Researcher: A tryptophan on a helix stands out at this site on the DUF268 domain-containing protein from Helicobacter. The binder is a nanobody of 120 residues.

Target sequence: MEHFGLGRYGDPIEPDAWEKALKSFQRVLKSKGRLFFSVPVASEDRLCFNAHRIYKPQSIIDVLDEMQIIEMGYIPDTLDVVECMKWENESLQINQNAIASLPAPHKRSYCTGLFAFEKK

Starting binder: EVQLVESGGGLVQPGGSLRLSCTTSTSLSSIIYLGWYRQAPGKQRELVASINSFGIIGYADSMKGRFTISRDNARNTVFLEMNNLTTEDTAVYYCNAVPGYSTNGFSSYWGQGTQVTVSS

A model of the two together, with the target as the first chain:
């Protein structure tokens, strides 16, 4: 299993079910298998009404403790993808200013985090 | 790359309804984010509705309760149902998708748009 996209879990899932889904994908991925997904992100974690969570990016990385982050970015109001992290040359390049530009979480956060991981 | 084709726009009276469709050239299971956006003349393109990898749906506040995003994975199609339309909803509506990660990072792709005109 190398990819994760729309429709893999059907419509809609409970707030904590996606964390369990990520852990399940982590468990079954072969070494060097890749996982791609999007979730709401902000500068701090938040549980929103109607049962979804907004995450600071590190919280997602911490859930996937058997994976190497390959790239993380987000879609801001300007609609261009903002790169925050990229794994290159055996080191993680971090754009701290991009991460710091994430807004505080709101119940209607539309800042979408984009994540790519590889199984160790 | 992903090709996106919007359809279903047209002329409708205030209070009317339309259903927009966006057909993707790839399986929806390979797309990690899909959104509907609109652009009225002289304005910036703005988010209308979105759906992420886990089925979490976001709506802009002005569309709350009037618009519904949904999908048909078998037909690689995402829908926007628009109800109680007003002249303020007149715009070109665009479909946007972010597929899985490539060696060049995350990229978003856009359709050519479909015109919605709300007029008596």
């Amino acid at each position: 299993m190398e990819h994760f996209g729309l429709g893999r879990y059907g419509d809609p899932i409970e707030p904590d079910a996606w964390e369990k889904a990520l852990k399940s994908f982590q468990r079954v991925l072969k070494s060097k298998g890749r996982l791609f997904f999007s979730v709401p992100v902000a500068s701090e974690d938040r549980l929103c009404f109607n049962a979804h969570r907004i995450y600071k990016p590190q919280s997602i990385i911490d859930v996937l403790d058997e994976m190497q982050i390959i790239e993380m970015g987000y879609i801001p109001d300007t609609l261009d993808v903002v790169e925050c992290m990229k794994w290159e040359n055996e080191s993680l390049q971090i754009n701290q200013n991009a991460i710091a530009s994430l807004p505080a979480p709101h119940k209607r956060s539309y800042c979408t985090g984009l994540f790519a991981f590889e199984k160790k | 790359e992903v090709q996106l084709v919007e359809s279903g726009g047209g002329l409708v009276q205030p209070g009317g309804s339309l259903r927009l469709s966006c057909t993707t050239s790839t399986s929806l299971s390979s797309i990690i984010y899909l959104g509907w956006y609109r652009q009225a003349p002289g304005k910036q393109r703005e988010l209308v509705a979105s759906i992420n990898s886990f089925g979490i749906i976001g709506y802009a506040d002005s569309m709350k309760g009037r618009f519904t995003i949904s999908r048909d994975n078998a037909r690689n199609t995402v829908f926007l149902e628009m109800n109680n339309l007003t002249t303020e909803d007149t715009a070109v509506y665009y479909c946007n998708a972010v597929p899985g990660y490539s060696t060049n990072g995350f990229s978003s792709y856009w359709g050519q748009g479909t015109q919605v005109t709300v007029s008596s």

Modeller: The structures and binding effects here, however plausible, are computed rather than measured. Each variant is compared with the current lead, initially the starting binder, and every swap is in the binder.

Researcher: Would you expect S53V/F54Y, in CDR2, to bind less well than the start?

Modeller: Yes, far weaker binding is predicted. Binder Ser53 hydrogen-bonds to target Ser38, whereas valine finds no lasting contact. Binder Phe54 lies against target Tyr9, Trp18, Leu22, Phe37 and Val39, whereas tyrosine meets only Trp18 and Phe25 as the binder moves. Either swap could be responsible.

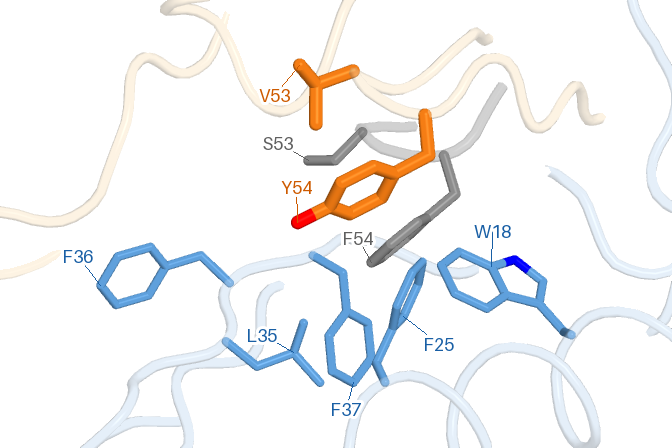
S53V/F54Y near target Trp18, Phe25 and Phe37, with the old binder laid onto the new pose, old side chains gray, new ones orange and target residues blue. The close-ups each come from a single predicted structure, whose polar contacts are dashed; the text goes by what most predictions agree on, which may be fewer bonds.

Researcher: True or false: Y101W, in CDR3, weakens binding.

Modeller: False; predicted binding barely shifts. Tryptophan keeps tyrosine's contacts with target Phe36, Ile70, Glu71 and Ala116, including the Glu71 hydrogen bond, and adds Arg34. The binder's framework gains target Asp77 but loses Leu79, perhaps an even trade. The swap is not kept.

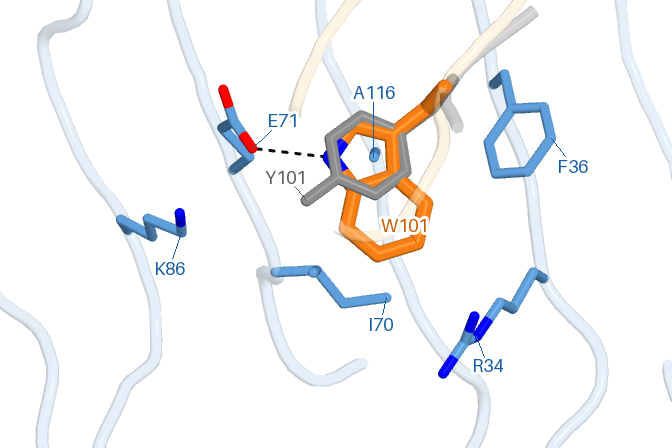
Y101W near target Arg34, Phe36 and Glu71.

Researcher: Does S29I/I32K, in CDR1, retain, exceed or fall short of the current lead's binding?

Modeller: It is predicted to fall far short, with no reliable placement on the target. Originally, binder Ser29 bonds through its backbone to target Gly5 and Leu6, and binder Ile32 rests against target Phe36 and Phe37. A charge beside those rings is probably costly, though neither swap is isolated.

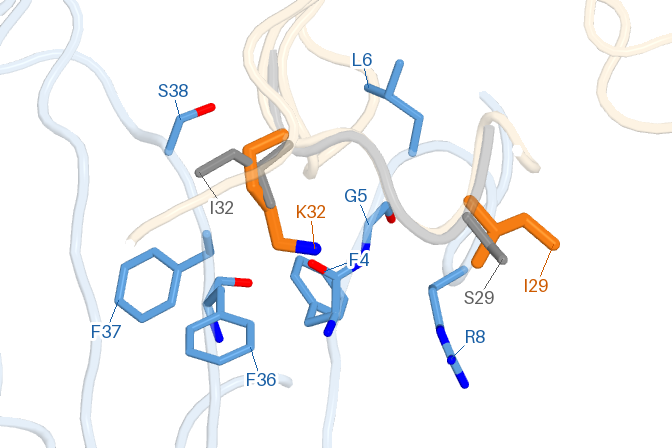
S29I/I32K laid onto the earlier pose, near target Leu6, Phe36 and Phe37.

Researcher: Would you anticipate weaker binding from Y59F, in CDR2?

Modeller: No, comparable binding is anticipated. Neither ring makes sustained contact with the target, so the hydroxyl seems to matter little. The current lead stays.

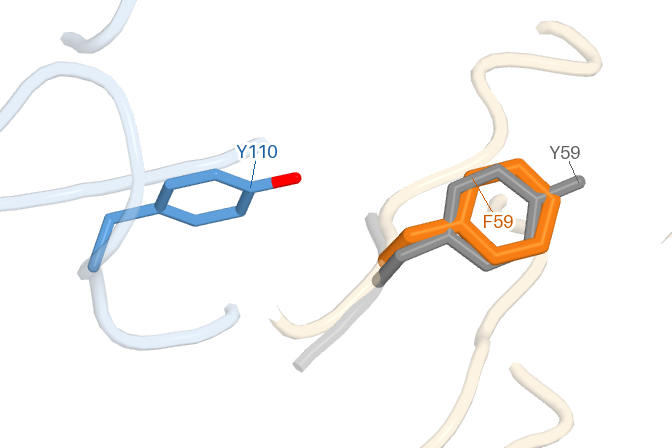
Y59F with target Tyr110.

Researcher: True or false: F106L, in CDR3, makes a weaker binder.

Modeller: True, as modelled. Leucine still meets target Glu71, Leu114 and Phe115 and adds a backbone hydrogen bond to Glu71, but no longer reaches Ala116. Binder Tyr101 also loses target Phe36. The ring probably covers this strand surface better.

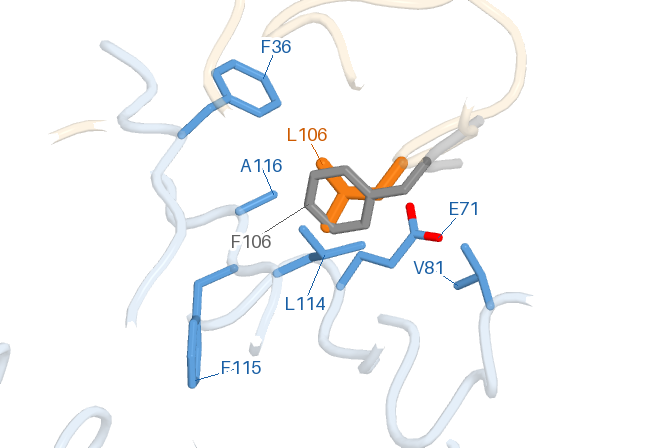
F106L near target Glu71, Leu114 and Ala116.

Researcher: Does F54L match, exceed or fall short of the current lead?

Modeller: Its predicted binding falls short. Leucine leaves the hydrophobic pocket around target Trp18 for Phe4 and Leu6, and in the altered pose binder Ser53 loses its hydrogen bonds to target Ser38. The ring may anchor the whole loop.

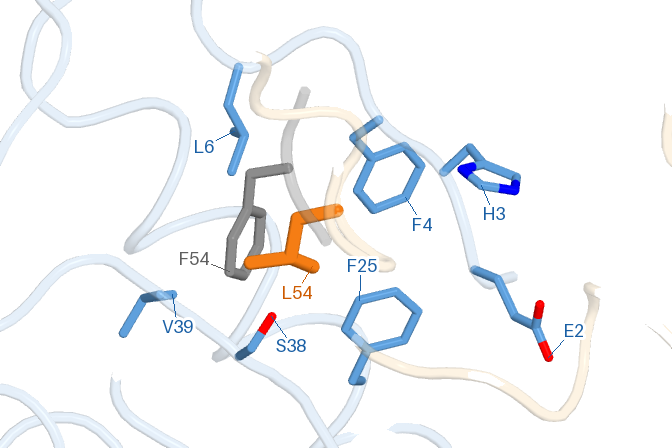
F54L near target Phe4 and Leu6.

Researcher: Would G55N/Y101P be expected to bind less well?

Modeller: No, better binding is expected, and it becomes the current lead. In CDR2, Asn55 grazes target Tyr9, where glycine had no stable contact. Binder Pro101 keeps target Phe36 and Ala116 but gives up Ile70 and Glu71. The binder resettles, gaining backbone hydrogen bonds from its Thr103 to target Lys86 and its Phe106 to target Glu71, although its Ser53 loses those to target Ser38. Proline may steady CDR3, but neither swap can take the credit alone.

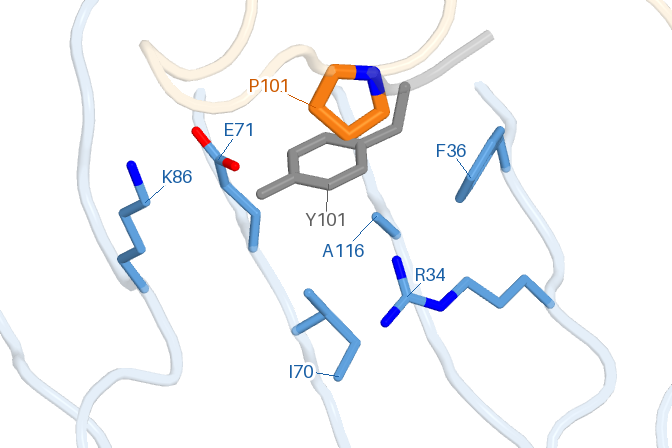
Y101P near target Phe36, Glu71 and Ala116.

Researcher: True or false: I32V/G105R weakens this new lead.

Modeller: True, weaker binding is predicted. Binder Val32 keeps target Phe36 and Phe37 but loses Leu114. In CDR3, Gly105 only skims the target; arginine forms a salt bridge with target Glu83 but sits near the like-charged Lys86, whose bond to binder Thr103 disappears. Lost packing or repulsion could outweigh the bridge.

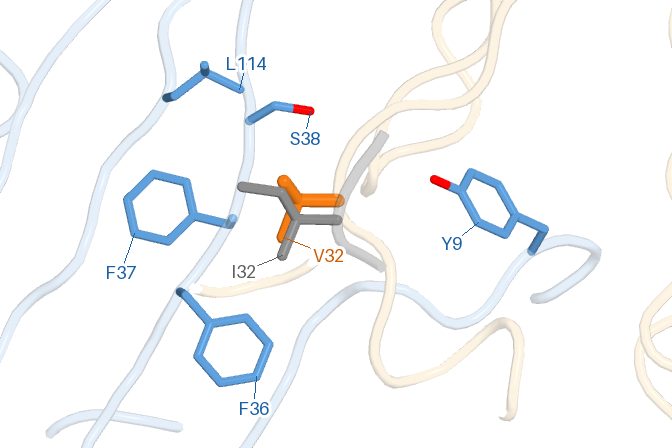
I32V near target Phe36, Phe37 and Leu114.

Researcher: Does N52S, in CDR2, retain, exceed or fall short of the current lead's binding?

Modeller: It exceeds it in the prediction and is carried forward. Asparagine hydrogen-bonds to the backbone of target Ser38, while serine simply nestles against that residue. Binder Ser53 gains a hydrogen bond to target Gly5, and binder Ile32 reaches target Phe4. The smaller side chain may let its neighbours settle closer.

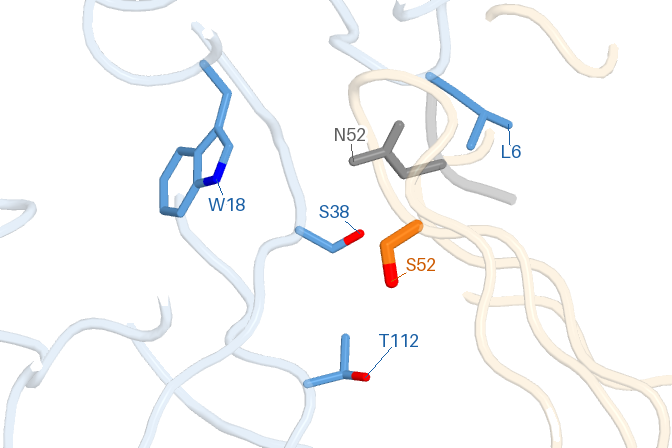
N52S near target Leu6 and Ser38.

Researcher: On this background, would you expect F54L to bind less well?

Modeller: Yes, weaker binding is expected again. Binder Phe54 now contacts target Trp18, Ala21, Leu22, Phe25, Phe37 and Val39. Leucine keeps only Trp18 and Phe37, and the pose changes, suggesting that it underfills the pocket.

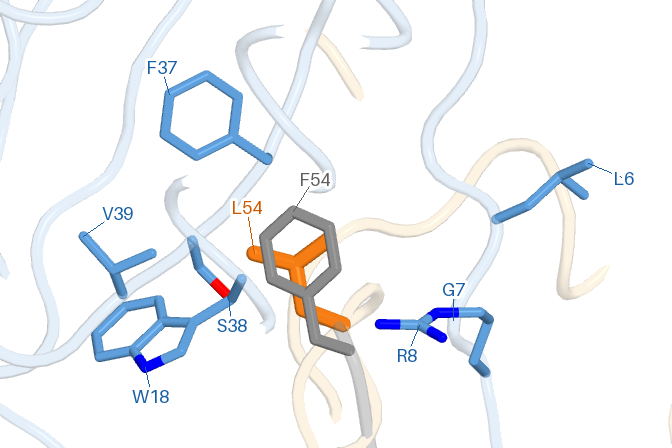
F54L near target Trp18 and Phe37.

Researcher: True or false: N55Q/N104D weakens binding.

Modeller: True, by prediction. Binder Gln55 reaches target Asp11, where asparagine now has no firm contact. In CDR3, Asn104 brushes target Glu83 and Lys86, and aspartate only Lys86. The binder shifts, losing its Ile32 contact with target Phe4 and its Ser53 bond to target Gly5. The local contacts do not explain why.

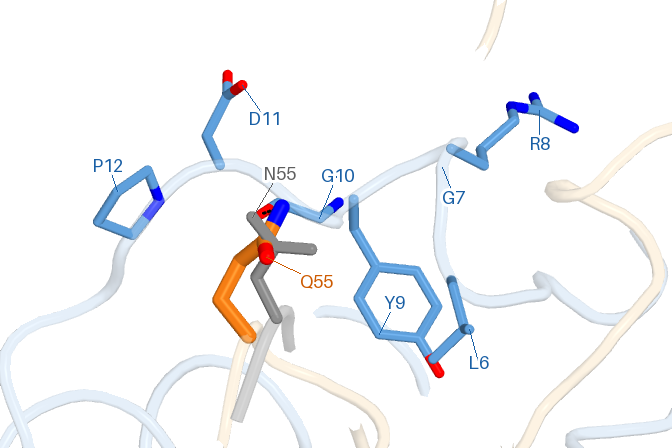
N55Q near target Tyr9 and Asp11.

Researcher: Does G105L hold, improve or reduce binding?

Modeller: It reduces predicted binding. Unlike glycine, leucine presses against target Glu71, Leu114, Phe115 and Ala116, largely the surface that binder Phe106 occupies in the current lead. The binder repositions, and its Ile32 loses target Phe4 and Phe36. Both variants with bulk at binder position 105 suggest there is little room for it.

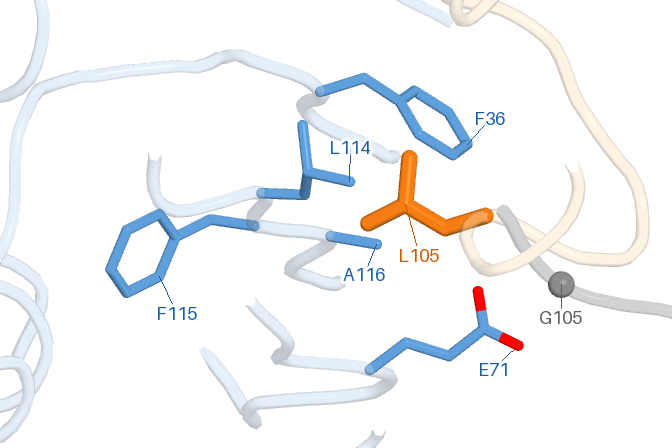
G105L near target Glu71, Leu114 and Phe115, with the old binder laid onto the new pose.

Researcher: Would you anticipate weaker binding from I32M/S52N?

Modeller: Yes, far weaker binding is anticipated. Methionine keeps isoleucine's contacts with target Phe36, Phe37 and Leu114 but not Phe4. Binder Asn52 regains its bond to target Ser38, while binder Ser53 loses target Gly5 and Phe37. Undoing N52S probably contributes; methionine's share is unclear.

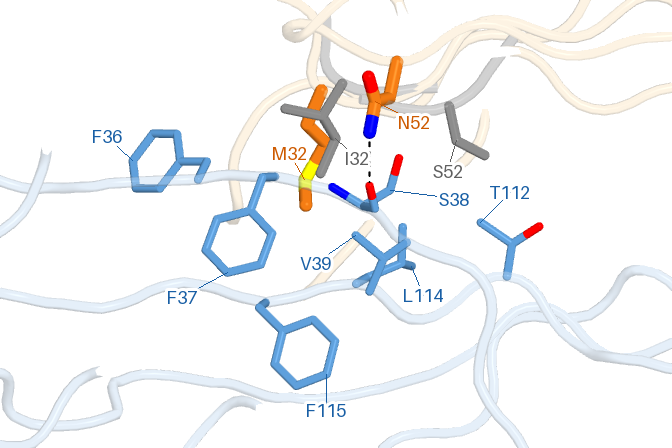
I32M/S52N near target Phe36, Phe37 and Ser38.

Researcher: True or false: F54M/F106I makes a weaker binder.

Modeller: True, far weaker in the prediction, and no trustworthy pose emerges. The binder loses one ring from the pocket at target Trp18 and another from the surface at target Leu114 and Phe115. Aliphatic replacements may fit poorly, but this pair cannot apportion the loss.

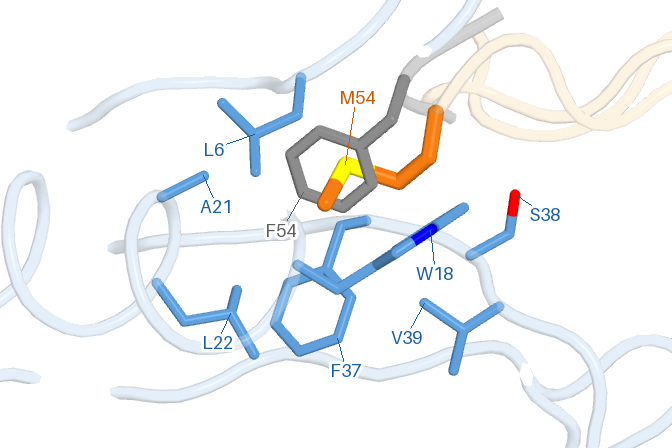
F54M with target Trp18, Leu22 and Phe37.

Researcher: Does S53G/P101N retain, exceed or fall short of the current lead's binding?

Modeller: It falls far short, as computed. Binder Gly53 keeps backbone bonds to target Ser38 but lacks serine's hydroxyl bonds to target Gly5 and Ser38. Binder Asn101 only grazes target Met1, His3 and Phe36, where proline sat against Phe36 and Ala116. Both the polar and the nonpolar losses could matter.

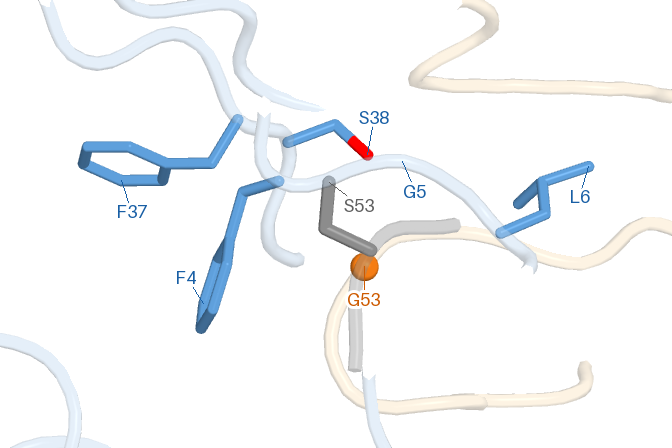
S53G near target Gly5, Phe37 and Ser38.

Researcher: Would V98N, in CDR3, be expected to bind less well?

Modeller: Yes, much weaker binding is expected. Valine rests on target Leu114, which asparagine hardly reaches. The binder moves, and its Ile32 and Ser53 lose target Phe4 and Gly5, respectively. A polar amide is probably a poor partner for leucine's hydrocarbon.

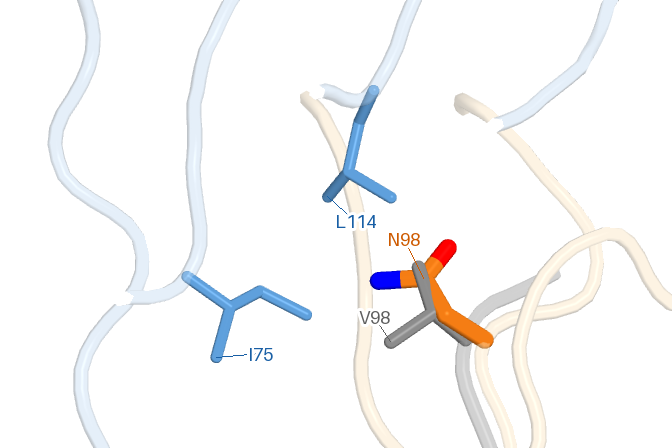
V98N near target Ile75 and Leu114.

Researcher: True or false: S29Y/F54I weakens binding.

Modeller: True, modelled binding weakens. Binder Ser29 now just brushes target Phe4, while tyrosine lies against target Gly7 and Arg8. Binder Ile54 keeps target Trp18, Phe25 and Phe37 but loses Ala21, Leu22 and Val39. That resembles the underfilling inferred for leucine, though the swaps are not separated.

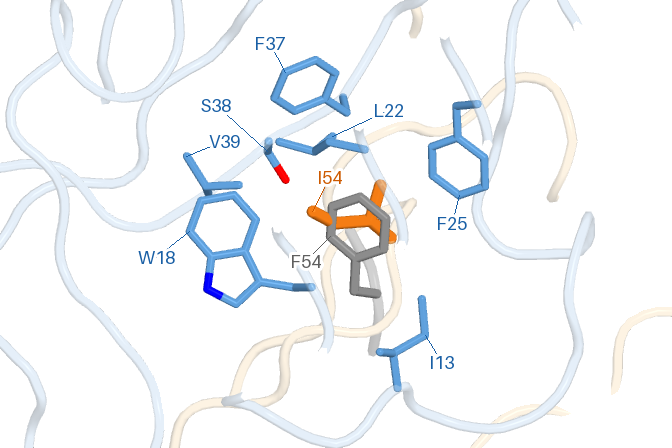
F54I near target Trp18, Phe25 and Phe37.

Researcher: Does G58D, in CDR2, match, exceed or fall short of the current lead?

Modeller: It roughly matches it in predicted binding and is not kept. Glycine skims target Tyr110; aspartate hydrogen-bonds to it and forms a salt bridge with target Arg108. However, binder Ser53 and Phe54 lose their bonds to target Gly5, which may cancel the gain.

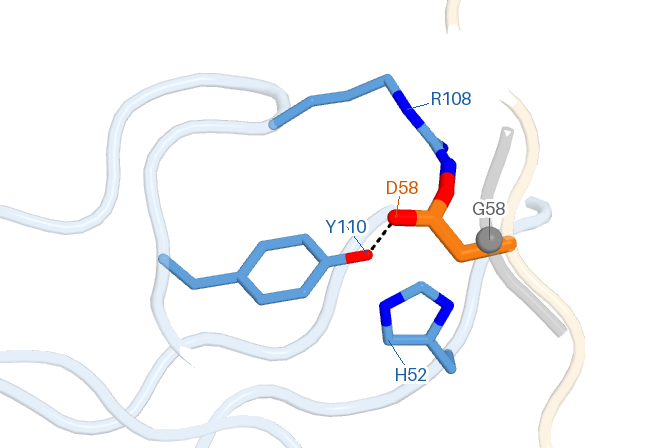
G58D near target Arg108 and Tyr110.

Researcher: Would you expect F106I alone to bind less well?

Modeller: Yes, far weaker binding is predicted, with no dependable pose. Binder Phe106 lies across target Glu71, Leu114 and Phe115. Isoleucine is also hydrophobic, but it is shorter and branches next to the backbone, so shape probably matters here, as leucine suggested.

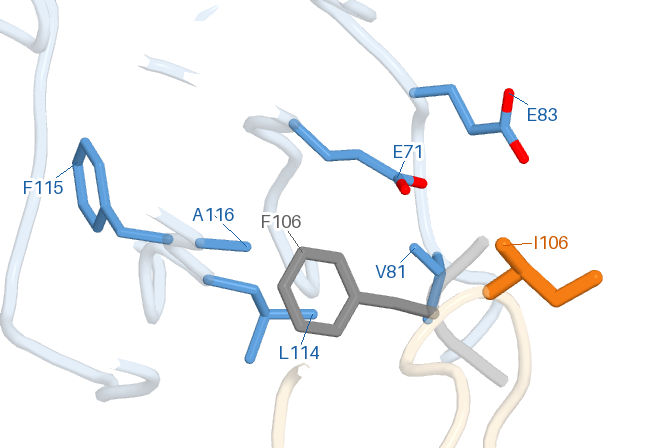
F106I laid onto the earlier pose, near target Glu71, Leu114 and Phe115.

Researcher: Which design comes out best?

Modeller: The one carrying N52S/G55N/Y101P, which has a confidently modelled interface and is predicted to bind far better than the start.

Final binder: EVQLVESGGGLVQPGGSLRLSCTTSTSLSSIIYLGWYRQAPGKQRELVASISSFNIIGYADSMKGRFTISRDNARNTVFLEMNNLTTEDTAVYYCNAVPGPSTNGFSSYWGQGTQVTVSS

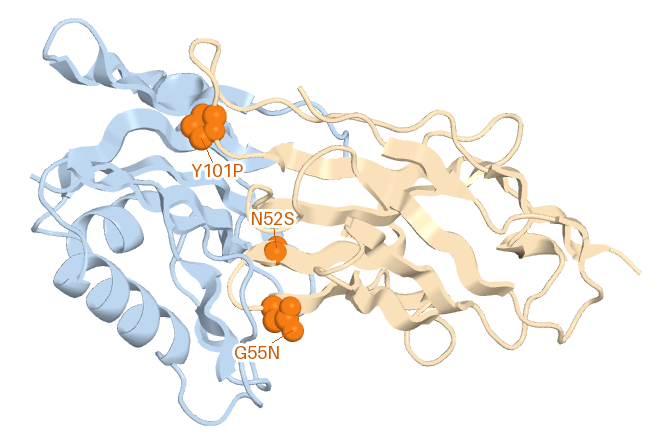
The whole final complex, with the target pale blue, the binder pale orange and the N52S/G55N/Y101P side chains as orange spheres.

Researcher: What does this target want from a binder?

Modeller: The predictions favor phenylalanine at binder position 54, in the pocket around target Trp18, and at binder position 106, over target Leu114 and Phe115. They also favor the binder's hydrophobic Ile32 against target Phe36 and Phe37, and its Val98 against target Leu114.

Near target Ser38, they favor a small serine at binder position 52, beside the hydrogen-bonding Ser53. Binder Pro101 is favored together with Asn55, and binder position 105 does best as glycine. The evidence at binder positions 32 and 53 comes only from paired swaps.

The predictions argue against replacing either phenylalanine with an aliphatic side chain, putting polar groups on the hydrophobic contacts, or crowding position 105. Neither variant with a new salt bridge improves predicted binding, so an added contact has to be weighed against those it disturbs.